The target is a virion structural protein from Caudoviricetes, possibly a single domain of it.

Target sequence: MAAVALNTFKTIRHNLTNSTVGIYTAPIGVASIIVSAQIANISTGNTTYLATFSHFRTEGGQFDLIKDGGIPVKDALSPLTGRLVLETDDEIRVSSNENGVLQITMSVLETAKG

Starting nanobody (VHH), numbered sequentially along the chain: QVQLVESGGGLVQAGGSLRLSCAASGATFSRYSMTWFRQAPGKEREFVAAVSPSGRRTTYLPSVKGRFTISRDNAKNTVYLQMSSLKPEDTAVYYCGGAESFGNRDEDFVLYWGQGTQVTVSS

Backbone model:
């Protein structure tokens, strides 16, 4: 709900794959802010897996906020140290070095442009 | 919430053309990436095409690229799939969907689905 009511919060959840996948594309009409993100290693065993978390824009392409960030088993990584603002059609992309071992949970604030 | 209604399906000869429409009710249409999926009898639902919220980015299933064109008209809350050079293997129920991400082809990422429209391509 994009209320004149101030703010809409969304939670985005995804299993990472070894291909780069867009998980959120900023819509028209709102300011989109990535408030937080956490990537967890949910595998068994002792393997550290690598995550990449990126911003994509048609002009200029992909910029990695974390590239091949290591996440030990039973642990998690936050790819953001602060908030990240997205412009219309900007995209958050994620990948892992292995399928089915990393999961992302990401909080997004969408607020009406004033 | 968002309601999606597809139309424009039907029976067409191989080599022919159809234009599918998907009308959305709801003030938030322009916030979503819009997508088309299809499901042939006995098969899994498969991604066909997607368009970004602004309409500027599109992507296609390789087997339909060059034959199908997705577009959207945000003033009319409508997304379109122009299909040309149709083949019998394009026969399916076509579903319109609204999604959080343009770049994700996984049907589980679709938040809202239409009821579907049948496309049948005869040889």
């Amino acid at each position: 709900m994009a209320a004149v009511a101030l703010n809409t919060f969304k939670t985005i959840r995804h299993n990472l794959t070894n291909s780069t996948v867009g998980i959120y594309t900023a819509p028209i009409g709102v300011a989109s802010i990535i408030v937080s993100a956490q990537i967890a290693n949910i595998s068994t065993g002792n393997t550290t897996y690598l995550a990449t978390f990126s911003h994509f824009r048609t002009e200029g392409g992909q910029f990695d906020l974390i590239k091949d960030g290591g996440i030990p088993v039973k642990d998690a990584l936050s790819p953001l140290t602060g908030r990240l603002v997205l412009e219309t059609d900007d995209e958050i992309r994620v990948s892992s070095n292995e399928n089915g071992v990393l999961q992302i949970t990401m909080s997004v604030l969408e607020t009406a442009k004033g | 919430q968002v309601q999606l209604v597809e139309s424009g399906g039907g029976l067409v000869q191989a080599g022919g053309s159809l234009r599918l429409s998907c009308a959305a009710s709801g003030a938030t249409f322009s916030r979503y990436s819009m997508t088309w999926f299809r499901q042939a009898p006995g098969k899994e639902r498969e991604f066909v095409a997607a368009v970004s919220p602004s309409g500027r980015r599109t992507t296609y299933l390789p087997s339909v690229k060059g034959r199908f064109t997705i577009s959207r008209d945000n003033a009319k809350n409508t997304v379109y799939l122009q299909m040309s050079s149709l083949k019998p293997e394009d026969t399916a129920v076509y579903y319109c969907g609204g999604a959080e991400s343009f770049g994700n082809r996984d049907e589980d990422f679709v938040l809202y689905w239409g009821q579907g429209t049948q496309v049948t391509v005869s040889s």

All structures here are modeled, and every effect on binding is a prediction, not a measurement.

The first mutant carries N104L/F109Y in CDR3, where N104 rests against target V21 and F109 against target H14. It is predicted to engage the target less tightly than the starting design, which remains the incumbent. The mutant cannot be placed reliably, so its contacts offer no explanation.

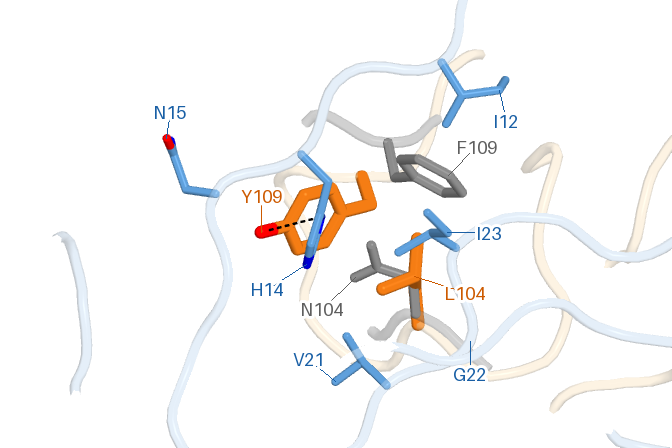
N104L/F109Y near target H14 and V21, with old side chains gray, new ones orange and target residues blue. Dashes in these pictures mark polar contacts in a single prediction; only those that persist from model to model count as bonds in the text.

G103F replaces a CDR3 glycine whose backbone hydrogen-bonds to target E91. The substitution pushes predicted binding sharply upward, and the mutant becomes the incumbent. F103 keeps that bond, lies against target V21 and R93, and adds a backbone-to-backbone hydrogen bond with target G22. Binder S101 and N104 also gain contacts with G22. The ring probably covers surface that glycine leaves bare and helps seat the loop along the target strand.

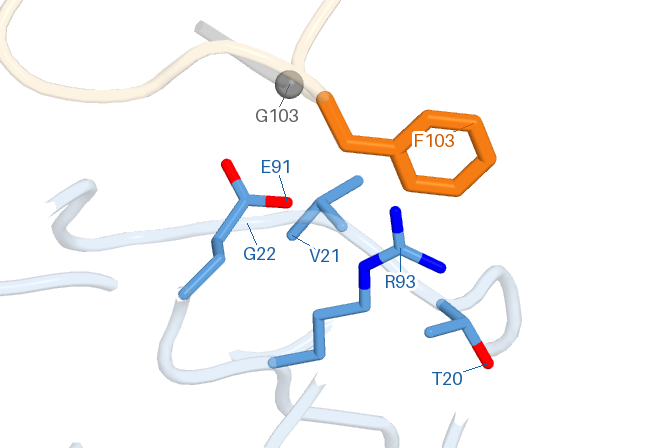
G103F beside target V21, G22, E91 and R93.

S54W/E100F/N104M/F109H alters CDR2 and CDR3. S54 hydrogen-bonds to target D89, E100 forms a salt bridge with target K10, N104 bonds to the backbone of target G22, and F109 contacts target H14. This set is predicted to underperform the incumbent by a wide margin. No dependable complex emerges. Losing three polar side chains may contribute, but their effects cannot be separated.

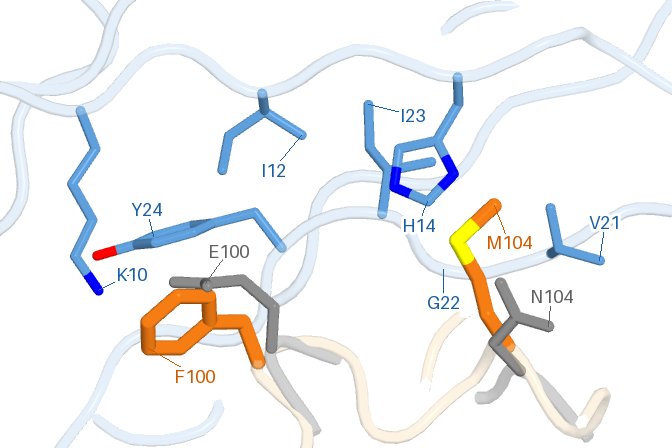
E100F/N104M laid onto the earlier design's pose, near target K10, I12, G22 and Y24.

S30G/S33G/S54Y/E100R changes S54 and E100 again, along with two CDR1 serines: S30 grazes target P27 and I28, and S33 grazes target T25. In the model, the combination seems to hurt binding badly. Its geometry is unresolved, though tyrosine could crowd target D89 and arginine would face the like charge of target K10.

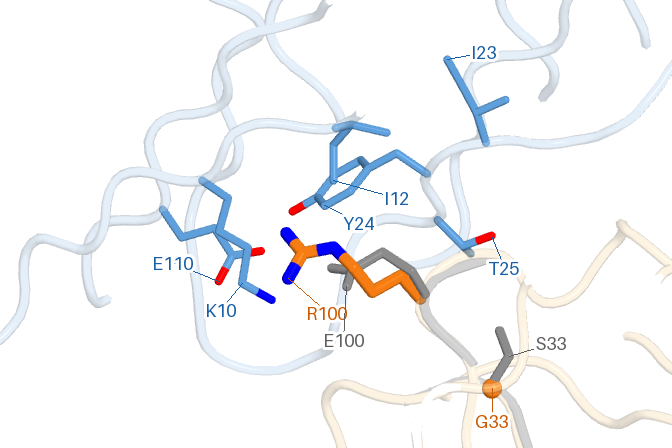
E100R/S33G laid onto the earlier design's pose, near target K10, T25 and E110.

P53F/S54I enlarges adjacent CDR2 residues, of which P53 sits against target T25 and P27 and S54 bonds to target D89. The binder bearing both is predicted to hold the target far less tightly than the incumbent does. Its position is uncertain, but isoleucine cannot supply serine's side-chain hydrogen bond, and removing proline may reshape the turn.

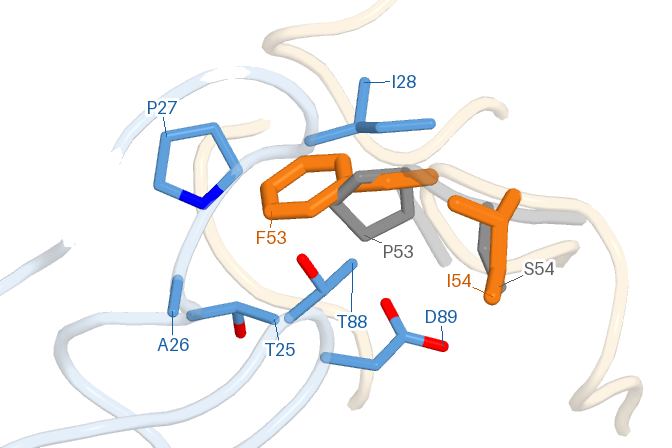
P53F/S54I beside target T25, P27 and D89.

S54K/F103Y places a positive charge at the serine bonded to target D89 and adds a hydroxyl to the ring lying against target V21 and R93. Together they drive computed binding steeply downward. No clear binding mode is found, and this mutant alone cannot show which substitution is responsible.

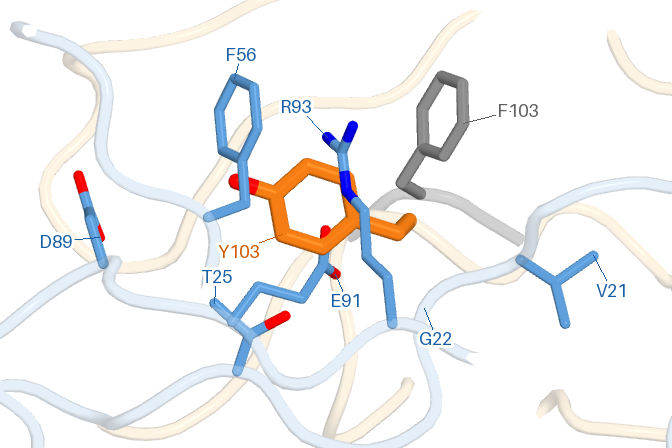
F103Y laid onto the earlier design's pose, near target V21, G22, E91 and R93.

S52T/R57L acts on CDR2, where S52 hydrogen-bonds to target D89 and R57 leans on target F56, close to the positive target R93. The pair is predicted to outperform the incumbent and is carried forward. T52 keeps the hydrogen bond and adds packing against D89, while L57 retains the F56 contact, although binder F103 loses touch with target V21. Relief of charge repulsion and a snugger fit at position 52 are both plausible causes.

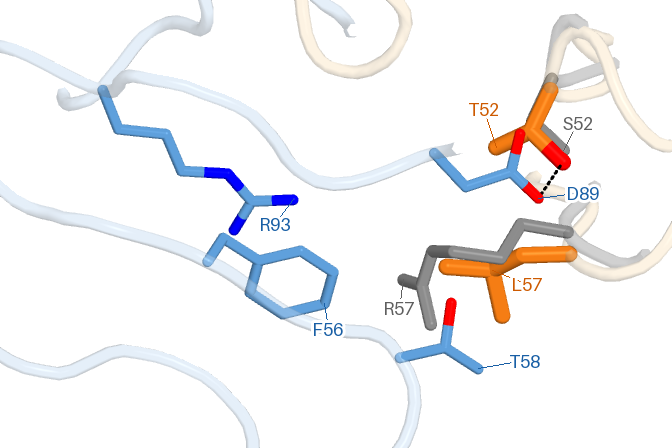
S52T/R57L beside target F56, D89 and R93.

T52R replaces the new threonine, which touches and hydrogen-bonds to target D89. The modeled effect on binding appears severely harmful. The mutant has no well-defined placement. Although arginine complements aspartate in charge, it may be too long for this site.

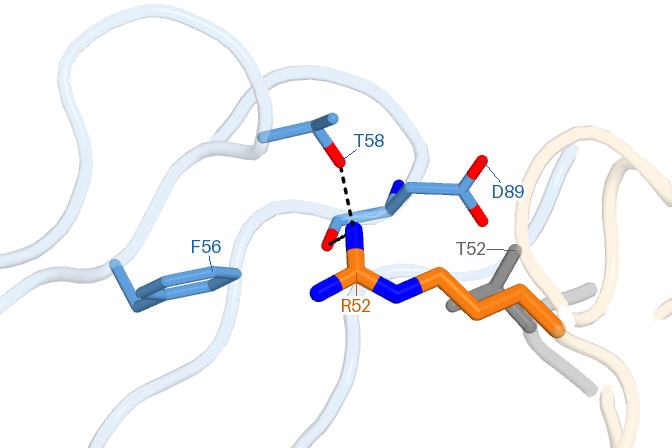
T52R near target F56, T58 and D89.

In R56N/S101T/F102Y/F109I, the original R56 only brushes target D89, whereas S101 runs along target G22, I23 and Y24. F102 makes backbone hydrogen bonds to target T25 and E91, and F109 meets target H14. This mutant is expected to engage the target much more weakly than the incumbent. Extra bulk at 101 and 102 could disturb the closely fitted loop, but no trustworthy structure is available to check this.

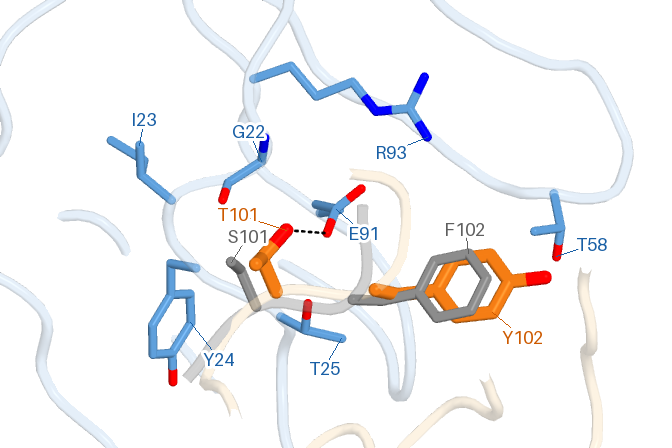
S101T/F102Y along target G22, I23, Y24, T25 and E91.

F103Y next appears alone, at the residue that contacts target R93 and bonds through its backbone to target G22 and E91. It moves predicted binding essentially nowhere, and the incumbent keeps F103. Y103 makes the same contacts, suggesting that the ring matters and the hydroxyl adds little.

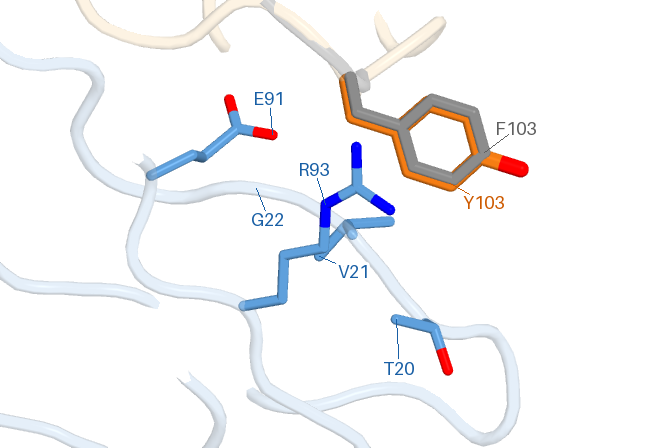
F103Y beside target G22, E91 and R93.

S54K, also alone, replaces a serine that touches target I28 and bonds to target D89 through both backbone and side chain. Its computed standing is far below the incumbent's. No reliable pose results, but the single substitution suggests that lysine also accounts for the loss with S54K/F103Y. A short hydrogen-bond donor apparently suits D89 better than a long, flexible cation.

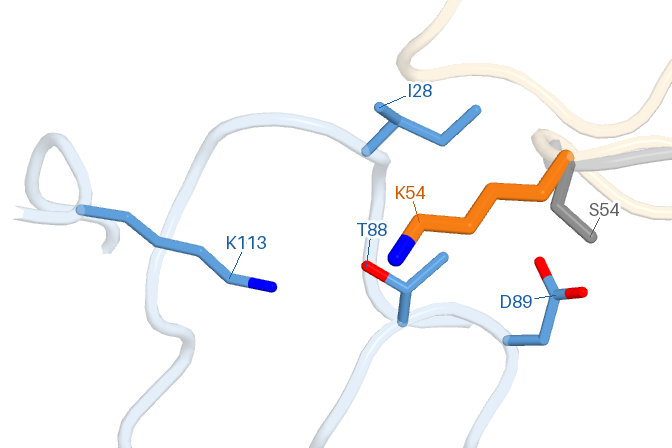
S54K laid onto the earlier design's pose, near target I28, T88, D89 and K113.

S33H/F109I enlarges a serine in marginal contact with target T25 and removes the ring that meets target H14. The prediction points to a large loss of binding. The complex is too uncertain to distinguish crowding at position 33 from lost aromatic packing at 109.

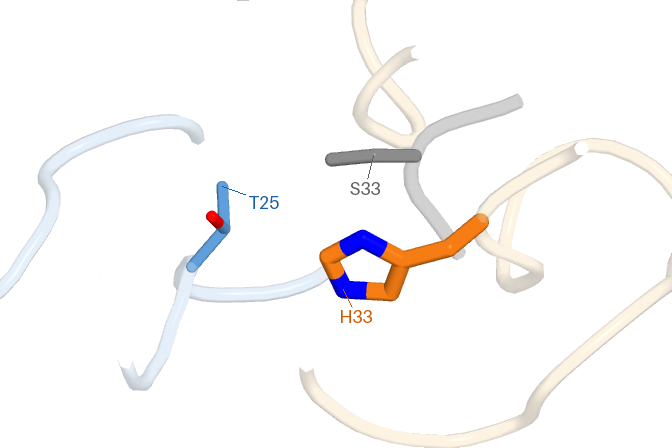
S33H near target T25.

T52K/F103Y changes the threonine bonded to target D89 and the ring against target R93. The binder bearing this pair is predicted to bind far less tightly than the incumbent. Its contacts cannot be assigned, but F103Y alone is neutral, so T52K is the likely cause. As with arginine, a long cation seems a poor fit here.

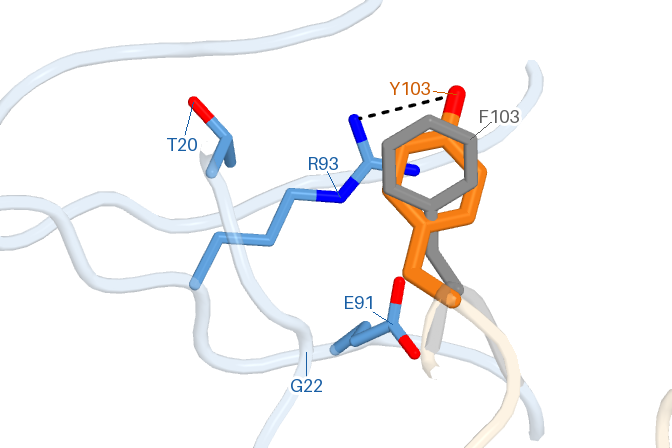
F103Y from this pair, near target G22, E91 and R93.

F103D puts a short acid in place of the ring resting on target R93. This sends modeled binding sharply downward. No convincing arrangement is found. Aspartate might pair with R93, but it gives up the broad surface shared by phenylalanine and tyrosine and may repel target E91.

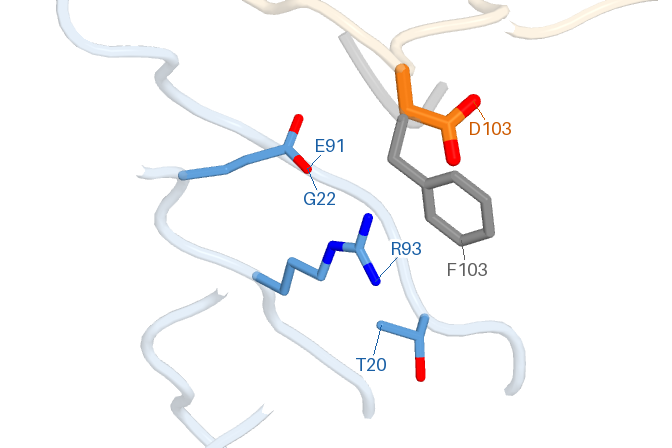
F103D near target T20, G22, E91 and R93.

E100R/S101G reverses the charge that pairs with target K10 and removes the side chain lying along target G22, I23 and Y24. The set is predicted to fall well short of the incumbent. Its orientation on the target is unsettled. Repulsion from K10, loss of the serine hydrogen bond and a looser loop are all possible reasons.

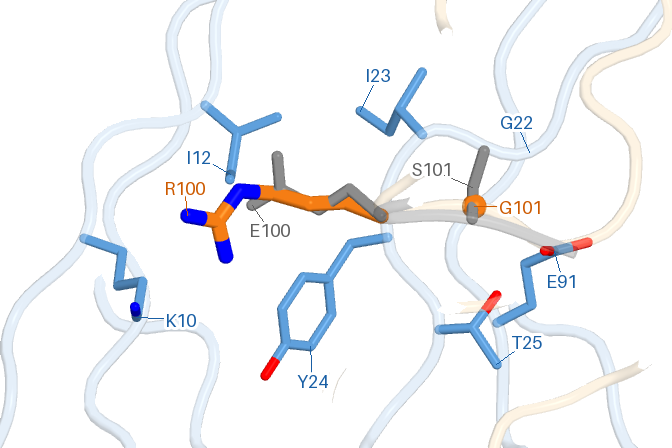
E100R/S101G near target K10, G22, I23 and Y24.

T52Y/L57R/F102I/F109L changes residues that contact target D89, F56, T25 and H14, respectively. As modeled, it seems to weaken binding greatly. Y52 reaches target T25 and hydrogen-bonds to target E91, and R57 still meets F56, but I102 and L109 only skim the target. Binder F103 also loses its backbone bond with target G22. New hydrogen bonds from binder S101 and N104 apparently fail to compensate for a less well seated CDR3.

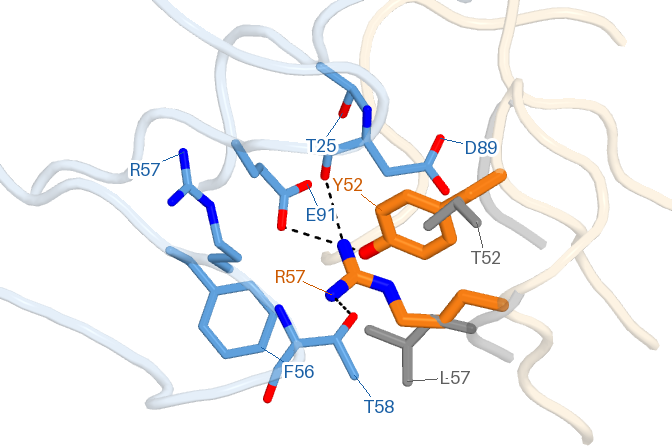
T52Y/L57R beside target T25, F56, D89 and E91.

S30G/R31Y/A99K/E100T spans CDR1 and CDR3. S30 lightly touches target P27 and I28, R31 contacts P27 and forms a salt bridge with target E110, A99 has no consistent partner, and E100 pairs with target K10. The set pushes predicted binding upward and becomes the incumbent. G30 forms a backbone hydrogen bond with I28, and Y31 lies against K10, P27 and E110, hydrogen-bonding to both charged residues. T100 keeps the backbone bond to target T25, while K99 finds no steady contact. The new CDR1 interactions may outweigh the lost salt bridges and some lost packing by binder S54 and S101, although no substitution is isolated.

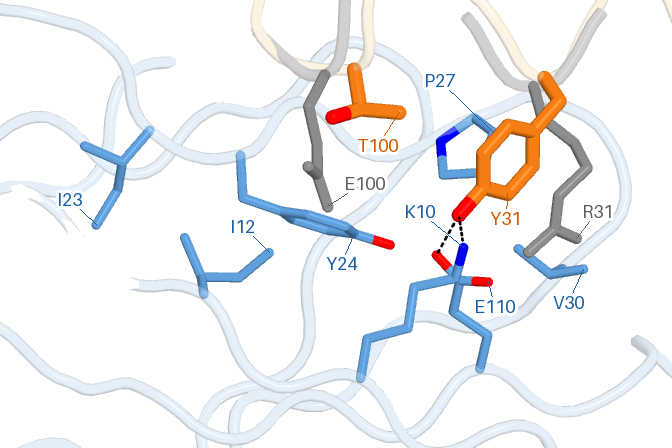
R31Y/E100T near target K10, I12, P27 and E110.

This mutant is the best design overall. It carries S30G/R31Y/S52T/R57L/A99K/E100T/G103F, has a confidently modeled interface and is predicted to bind far better than the starting nanobody.

Final sequence: QVQLVESGGGLVQAGGSLRLSCAASGATFGYYSMTWFRQAPGKEREFVAAVTPSGRLTTYLPSVKGRFTISRDNAKNTVYLQMSSLKPEDTAVYYCGGKTSFFNRDEDFVLYWGQGTQVTVSS

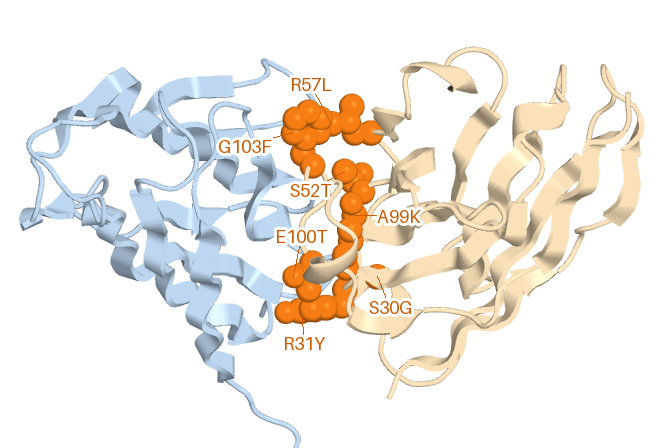
The whole final complex, with the target pale blue, the binder pale orange and side chains that differ from the start as orange spheres.

The predictions favor a binder whose CDR3 residues 100 to 103 hydrogen-bond to target G22, T25 and E91, largely through the backbone. The clearest side-chain preference is an aromatic ring at 103 against target R93, either phenylalanine or tyrosine. Position 100 can do without its acid, at least alongside the new CDR1. S101, F102 and F109 are best retained, although they change only in combinations.

In CDR2, the predictions favor small hydroxyl side chains at 52 and 54 for target D89, with proline between them and leucine at 57 against target F56. In CDR1, they favor G30 beside target I28 and Y31 spanning target K10 and E110. Support for P53, L57 and the CDR1 residues comes only from grouped substitutions. The changes most clearly disfavored are long cations at 52 or 54 and aspartate at 103. Bulky residues at 54 and arginine at 100 are also suspect, since they appear only in mutants predicted to bind much more weakly.